User: How does a helical minibinder grip a surface of strands and loops where acidic, basic and greasy side chains lie close together? The target is a DUF4178 domain-containing protein from Micromonosporaceae, possibly just one domain of it.

Target sequence: MTAAHALGSAFLIDGRRWTVQARLDAVSTTQRWSEYLMAGDGQYTWLAVELLPTGAQTAQWQRCDARELGFDPAAPGIGGVPLREVERDSARYTVVGDLAGQLGADREGVLHFVDYVGDGIRAATEWFSEDGPVWLGYRREHHDPAAITPL

Starting binder: RILAALAKLIQNAPPDAKEEIVEELEEIAEEYGADDASERVERVVEEGGDREEIFEALAEFLAEIDSYDPWDDLEDILEKYL

The predicted pose of the binder on its target:
Amino acid sequence: MTAAHALGSAFLIDGRRWTVQARLDAVSTTQRWSEYLMAGDGQYTWLAVELLPTGAQTAQWQRCDARELGFDPAAPGIGGVPLREVERDSARYTVVGDLAGQLGADREGVLHFVDYVGDGIRAATEWFSEDGPVWLGYRREHHDPAAITPL
Amino acid sequence: RILAALAKLIQNAPPDAKEEIVEELEEIAEEYGADDASERVERVVEEGGDREEIFEALAEFLAEIDSYDPWDDLEDILEKYL
């Protein structure tokens, strides 16, 4: 079992230094994961960490308000690539650190999500309230797992 | 989310697709020198295991391979059989 990364921890991601500014920890009936808001050079990015009994898988994600990309859940797609839903569920979550408006989440609650797969793309939507924004996360399917290194 | 999605896909797949997916997992295990890593997945699928049982078998598959490289191969299976 991999320990959670503390606020202020540093990572090298594609040769750039990022530090953990916030961490969201989520648990559902079947799975556990963390989402880290990373800060570096006046910018933000996200790391998602899936936790397994025998280790963890970490990936970098881009994230935005789904409306900024015109995302339509009735015909989901990104950049002309169609997406297919592979899972949807809810999870309890907690937050430590400063989200800096990069999610509209309270310090704890229930999040809802839909996971998608497209040709060469992984995507997910998450939302934290019925009236709030839907957050769209996405990444390329094929990535170098060694590109993300804790310092 | 990847592993839970894959477990759901396998549970719901028709029998011929279930067999093909298990064969692909066996090929992945062999590629990493861990020929036996897929044995629990195969057994659970043959016995009609539920999503949670398949999820646990997939987690053991990854643990026996002891590498993060197979994650891309698992994502390819999701895309191929969805």
């Amino acid at each position: 079992m991999t320990a959670a990364h503390a606020l202020g921890s540093a990572f090298l991601i594609d040769g750039r230094r990022w530090t953990v500014q916030a961490r969201l920890d989520a648990v559902s009936t079947t799975q556990r994961w963390s989402e880290y808001l990373m800060a570096g050079d006046g910018q933000y990015t996200w790391l998602a960490v899936e936790l397994l009994p025998t280790g963890a898988q970490t990936a970098q994600w881009q994230r935005c308000d789904a409306r900024e990309l015109g995302f339509d859940p009735a015909a989901p797609g990104i950049g002309g690539v169609p997406l297919r839903e592979v899972e949807r569920d809810s999870a309890r979550y907690t937050v430590v650190g400063d989200l800096a408006g990069q999610l509209g989440a309270d310090r704890e609650g229930v999040l809802h999500f839909v996971d998608y797969v497209g040709d060469g793309i992984r995507a997910a939507t998450e939302w934290f309230s019925e009236d709030g924004p839907v957050w769209l996360g996405y990444r390329r399917e094929h990535h170098d797992p060694a590109a993300i290194t804790p310092l | 989310r990847i592993l839970a999605a894959l477990a759901k896909l396998i549970q719901n797949a028709p029998p011929d697709a279930k067999e093909e997916i298990v064969e692909e997992l066996e090929e992945i295990a062999e590629e990493y020198g861990a020929d036996d890593a897929s044995e629990r997945v195969e057994r659970v699928v043959e016995e009609g295991g539920d999503r949670e049982e398949i999820f646990e078998a997939l987690a053991e598959f990854l643990a026996e391979i002891d590498s993060y490289d197979p994650w891309d191969d698992l994502e390819d299976i999701l895309e191929k059989y969805l």

Model: Burying a charge costs it its water, so the binder must offer polar partners while also fitting the nonpolar patches. All structures and outcomes here are computed predictions, not assay results. Each trial compares one mutation with the template, the best design so far.

User: Does changing binder Ala4 to Arg enhance binding?

Model: No, predicted binding falls. Ala4, in the first helix, only grazes target Gln31 and Glu87. With arginine, the binder cannot be placed reliably. The long side chain may lack room despite the nearby acid.

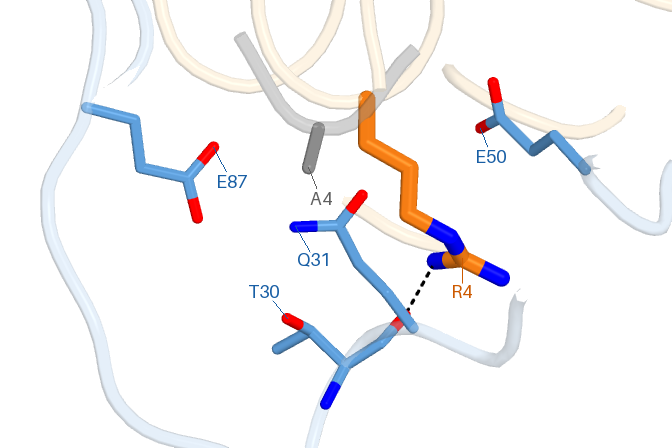
Ala4 to Arg near Gln31 and Glu87, with the old side chain gray, the new one orange and target residues blue. Dashes in these pictures mark polar contacts in a single prediction; the text goes by what most predictions agree on, which may be fewer bonds.

User: Would the binder's Leu82 to Phe variant bind less well than the template?

Model: No, it is predicted to bind about as well. The C-terminal leucine lies against target Arg84, Val86 and Val117, and its backbone hydrogen bonds to Arg84. Phenylalanine keeps only that bond and the Val86 contact, so the ring seems to offer no advantage. Leucine stays.

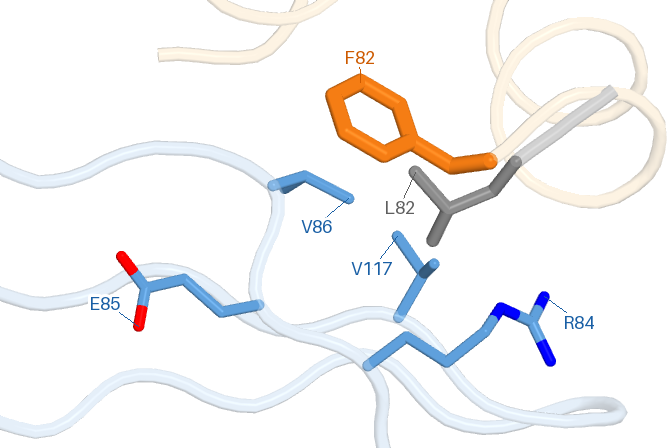
Leu82 to Phe beside target Arg84, Val86 and Val117.

User: Would binder Arg1 to Met disrupt binding?

Model: Yes, severely, the prediction says. N-terminal Arg1 forms salt bridges with target Asp115 and Glu126, rests against Trp33 and Phe113, and hydrogen bonds through its backbone to Gln31 and Glu50. Methionine is long and flexible but cannot pair with the acids, which may be why no dependable pose emerges.

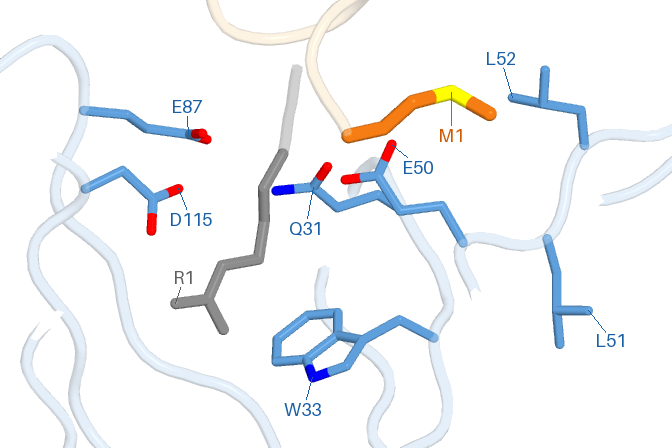
Arg1 to Met, laid onto the template's pose, near target Trp33, Glu50 and Asp115.

User: What is predicted for target engagement with binder Arg1 to Val?

Model: Probably much weaker engagement. Short, branched valine has neither arginine's reach nor its charge for Asp115 and Glu126, and the binder's placement is again uncertain.

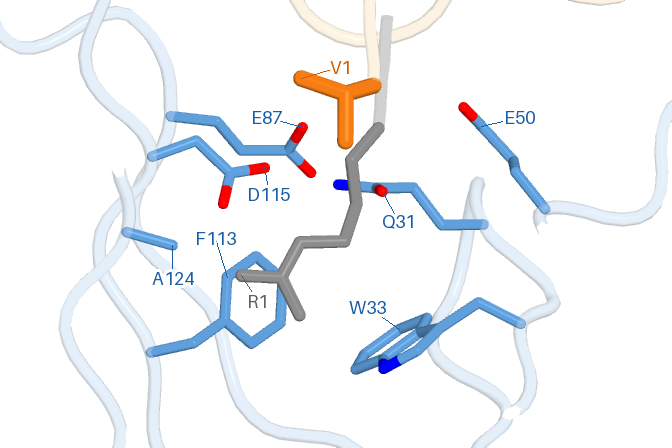
Arg1 to Val near target Trp33, Phe113 and Asp115.

User: Does binder Leu82 to Ala enhance binding?

Model: Yes, the predicted gain is large, and this becomes the template. Alanine gives up leucine's packing against target Arg84, Val86 and Val117, keeping just the backbone bond to Arg84. The contacts do not explain the gain, though a small side chain might let the binder's end settle more easily.

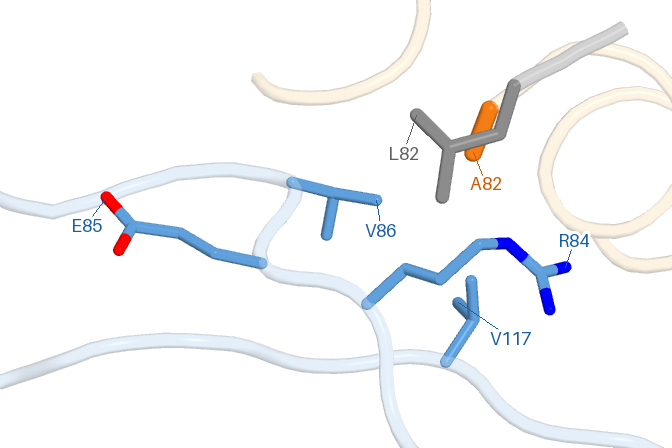
Leu82 to Ala beside target Arg84, Val86 and Val117.

User: Would the binder's Arg51 to Asp variant bind less well?

Model: Yes, far less well in the model. Arg51, in the fourth helix, forms a salt bridge with target Glu87. Aspartate would offer that acid a like charge instead, a plausible reason why no trustworthy pose is found.

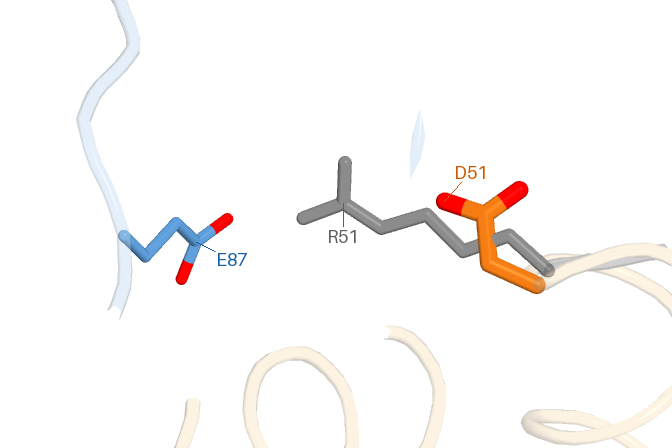
Arg51 to Asp, laid onto the template's pose, with target Glu87.

User: Would binder Arg1 to Gly disrupt binding?

Model: Yes, heavy disruption is expected. In this template, Arg1 pairs with target Glu35 as well as Asp115 and Glu126. Glycine could in principle keep the backbone bonds, yet the complex is left unresolved, suggesting that the side chain is the anchor.

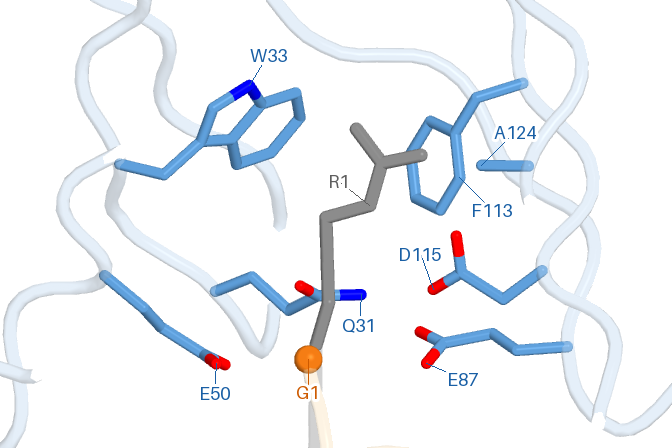
Arg1 to Gly near target Gln31, Glu50 and Asp115.

User: Predict the consequence of binder Ala82 to Arg.

Model: Probably far weaker engagement. Arginine leans on target Arg84 but loses the backbone bond to it, and binder Leu78 leaves target Val86. Bulk and adjacent positive charges may both count against it, consistent with small, neutral alanine faring best here.

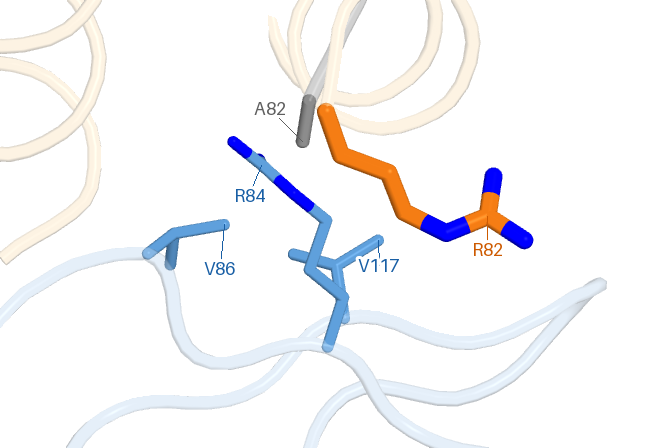
Ala82 to Arg beside target Arg84, Val86 and Val117.

User: Does binder Arg1 to Leu enhance binding?

Model: No, computed binding drops sharply, and no pose is convincing. Leucine might suit target Trp33 and Phe113, but it would leave the acids without arginine's countercharge.

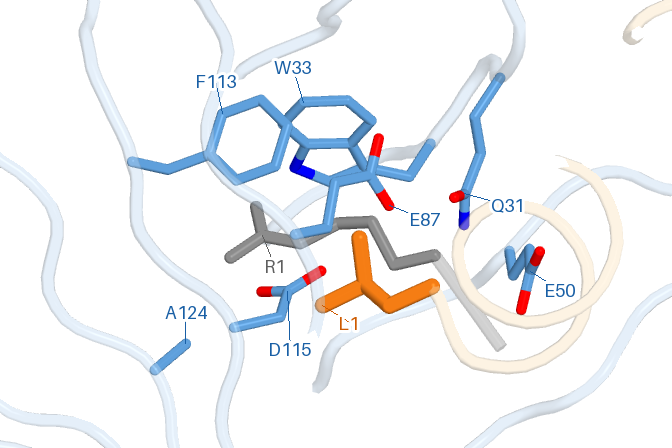
Arg1 to Leu near target Trp33, Phe113 and Asp115.

User: Would the binder's Arg1 to Tyr variant bind less well?

Model: Yes, it is predicted to bind far less well, with no reliable placement. Tyrosine offers a ring and a hydroxyl but cannot replace the salt bridges. Every substitute tried here is neutral, which points to a need for positive charge, though arginine's shape may matter too.

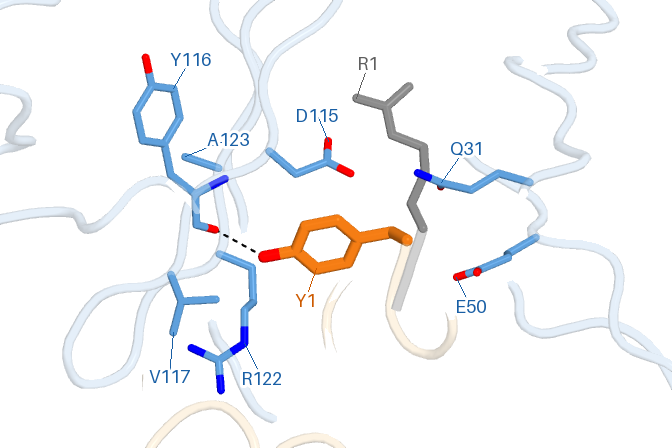
Arg1 to Tyr with target Gln31, Glu50, Asp115 and Arg122.

User: Would binder Glu79 to Gln disrupt binding?

Model: No, predicted binding looks undisturbed. Glu79, in the fifth helix, hydrogen bonds with target Arg84 and the Gly120 backbone, but sits near the like charges of Asp119 and Glu141. Glutamine instead bonds to the Gly118 backbone and touches Glu141. Relief from repulsion may offset the lost bonds. The template keeps glutamate.

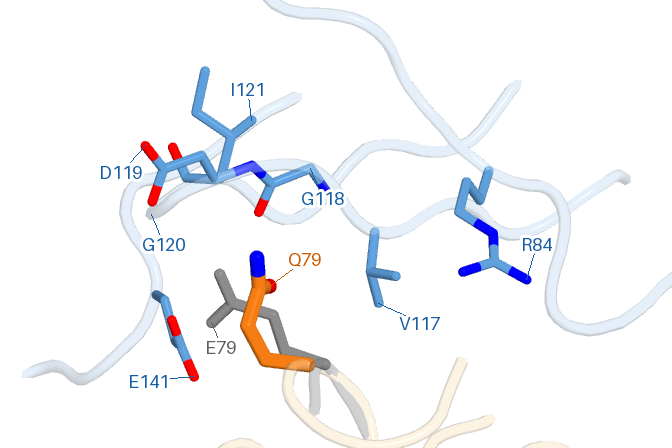
Glu79 to Gln among target Arg84, Gly118, Asp119, Gly120 and Glu141.

User: What should binder Leu78 to Phe do to engagement?

Model: Probably weaken it. Both side chains meet target Val86 and Val117 from the fifth helix, but the modelled binder shifts with phenylalanine. Binder Ile2 loses its backbone bond to target Glu50, and binder Trp71 leaves target Leu52 and Gln57. New contacts elsewhere apparently do not compensate, so the ring may be too bulky.

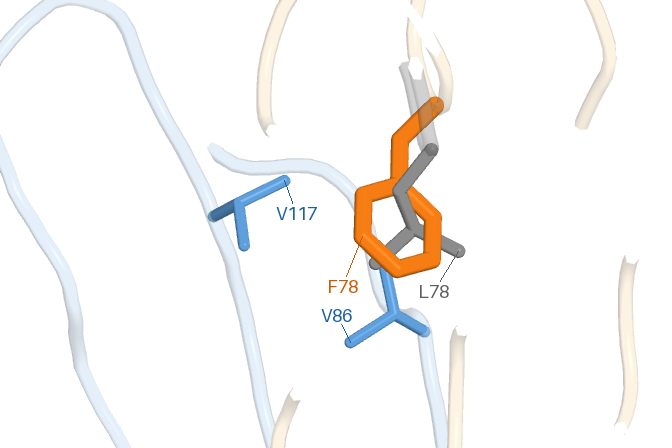
Leu78 to Phe by target Val86 and Val117, with the old binder laid onto the new pose.

User: Does binder Ile2 to Leu enhance binding?

Model: Yes, predicted binding improves, making this the template. Either residue bonds to target Glu50 through its backbone. The difference appears elsewhere, as binder Tyr68 now touches target Leu52 and Gly55 and hydrogen bonds to Thr54. Leucine, which suits helices better, may subtly reseat the binder.

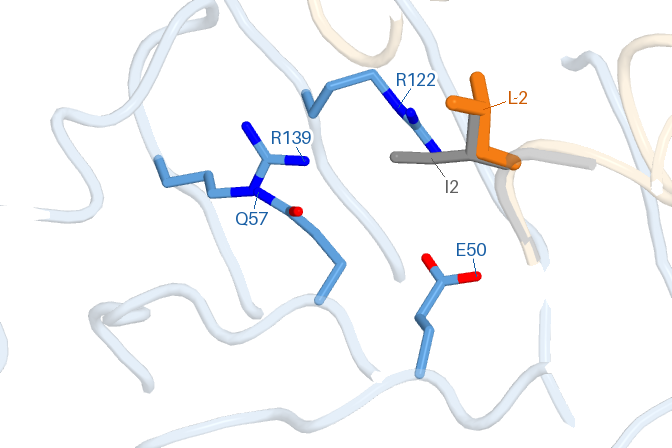
Ile2 to Leu with target Glu50, Gln57, Arg122 and Arg139.

User: Would the binder's Leu3 to Ala variant bind less well?

Model: Yes, less well by prediction. Leu3, in the first helix, nestles against target Leu52. Alanine trades that for a backbone bond to Glu50, while binder Tyr68 leaves target Leu52 and Thr54, and binder Lys8 loses its salt bridge to target Glu87. The hydrophobic contact seems to steady the wider interface.

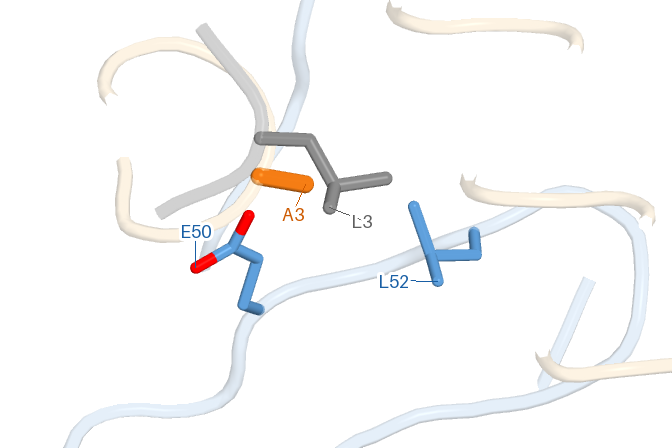
Leu3 to Ala beside target Glu50 and Leu52.

User: Would binder Glu75 to Leu disrupt binding?

Model: Yes, the modelled loss is large. From the fifth helix, Glu75 forms salt bridges with target Arg122 and Arg139 and hydrogen bonds to the His142 backbone. Leucine merely rests on Arg122 and Glu141, presumably leaving the arginines uncompensated. Binder Lys8 and Tyr68 also lose contacts again.

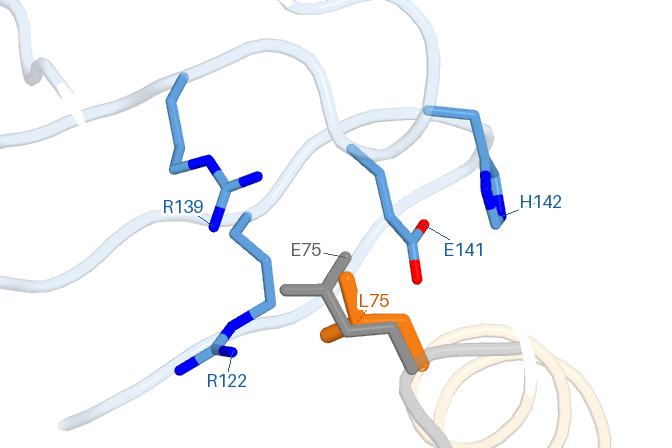
Glu75 to Leu among target Arg122, Arg139, Glu141 and His142.

User: Predict the consequence of binder Tyr68 to Asn.

Model: Probably no real change in engagement. Tyr68, in the fifth helix, covers target Leu52, Gly55 and Ala56 and hydrogen bonds to Thr54. Asparagine keeps only the bond, so the ring's packing seems dispensable and is a doubtful explanation for the Leu2 gain. Tyrosine stays.

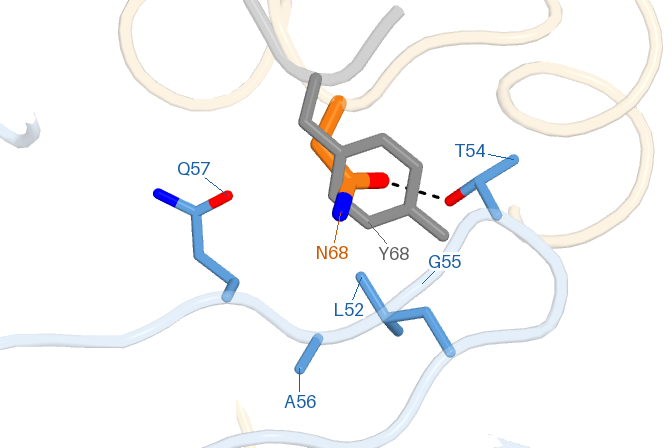
Tyr68 to Asn beside target Leu52, Thr54, Gly55 and Ala56.

User: Which design is best overall?

Model: The one carrying Leu82 to Ala and Ile2 to Leu. It is predicted to bind far better than the start, and its interface is modelled with confidence.

Final binder: RLLAALAKLIQNAPPDAKEEIVEELEEIAEEYGADDASERVERVVEEGGDREEIFEALAEFLAEIDSYDPWDDLEDILEKYA

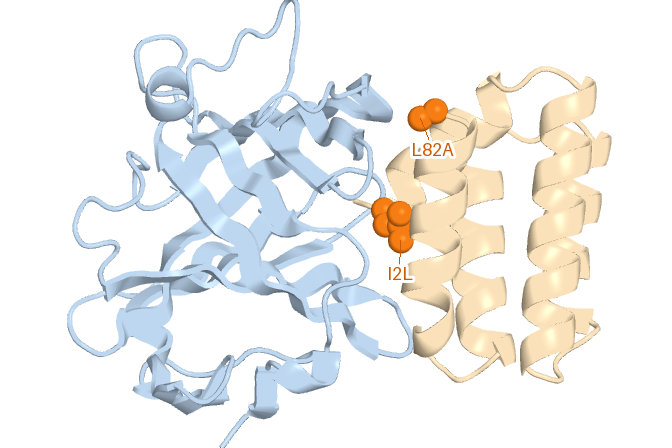
The final complex, with the target pale blue, the binder pale orange and the side chains that differ from the start as orange spheres.

User: What does this target want from a binder?

Model: The predictions favor matched charges: binder Arg1 for target Glu35, Asp115 and Glu126, binder Arg51 for target Glu87, and binder Glu75 for target Arg122 and Arg139. They favor leucine at binder position 2, at 3 against target Leu52 and at 78 against target Val86. Small alanine suits position 82, where the backbone can bond to target Arg84. Positions 68 and 79 tolerate the polar amides tried.

They disfavor neutral residues at positions 1 and 75, an acid at 51, arginine at 4 or 82, alanine at 3 and phenylalanine at 78.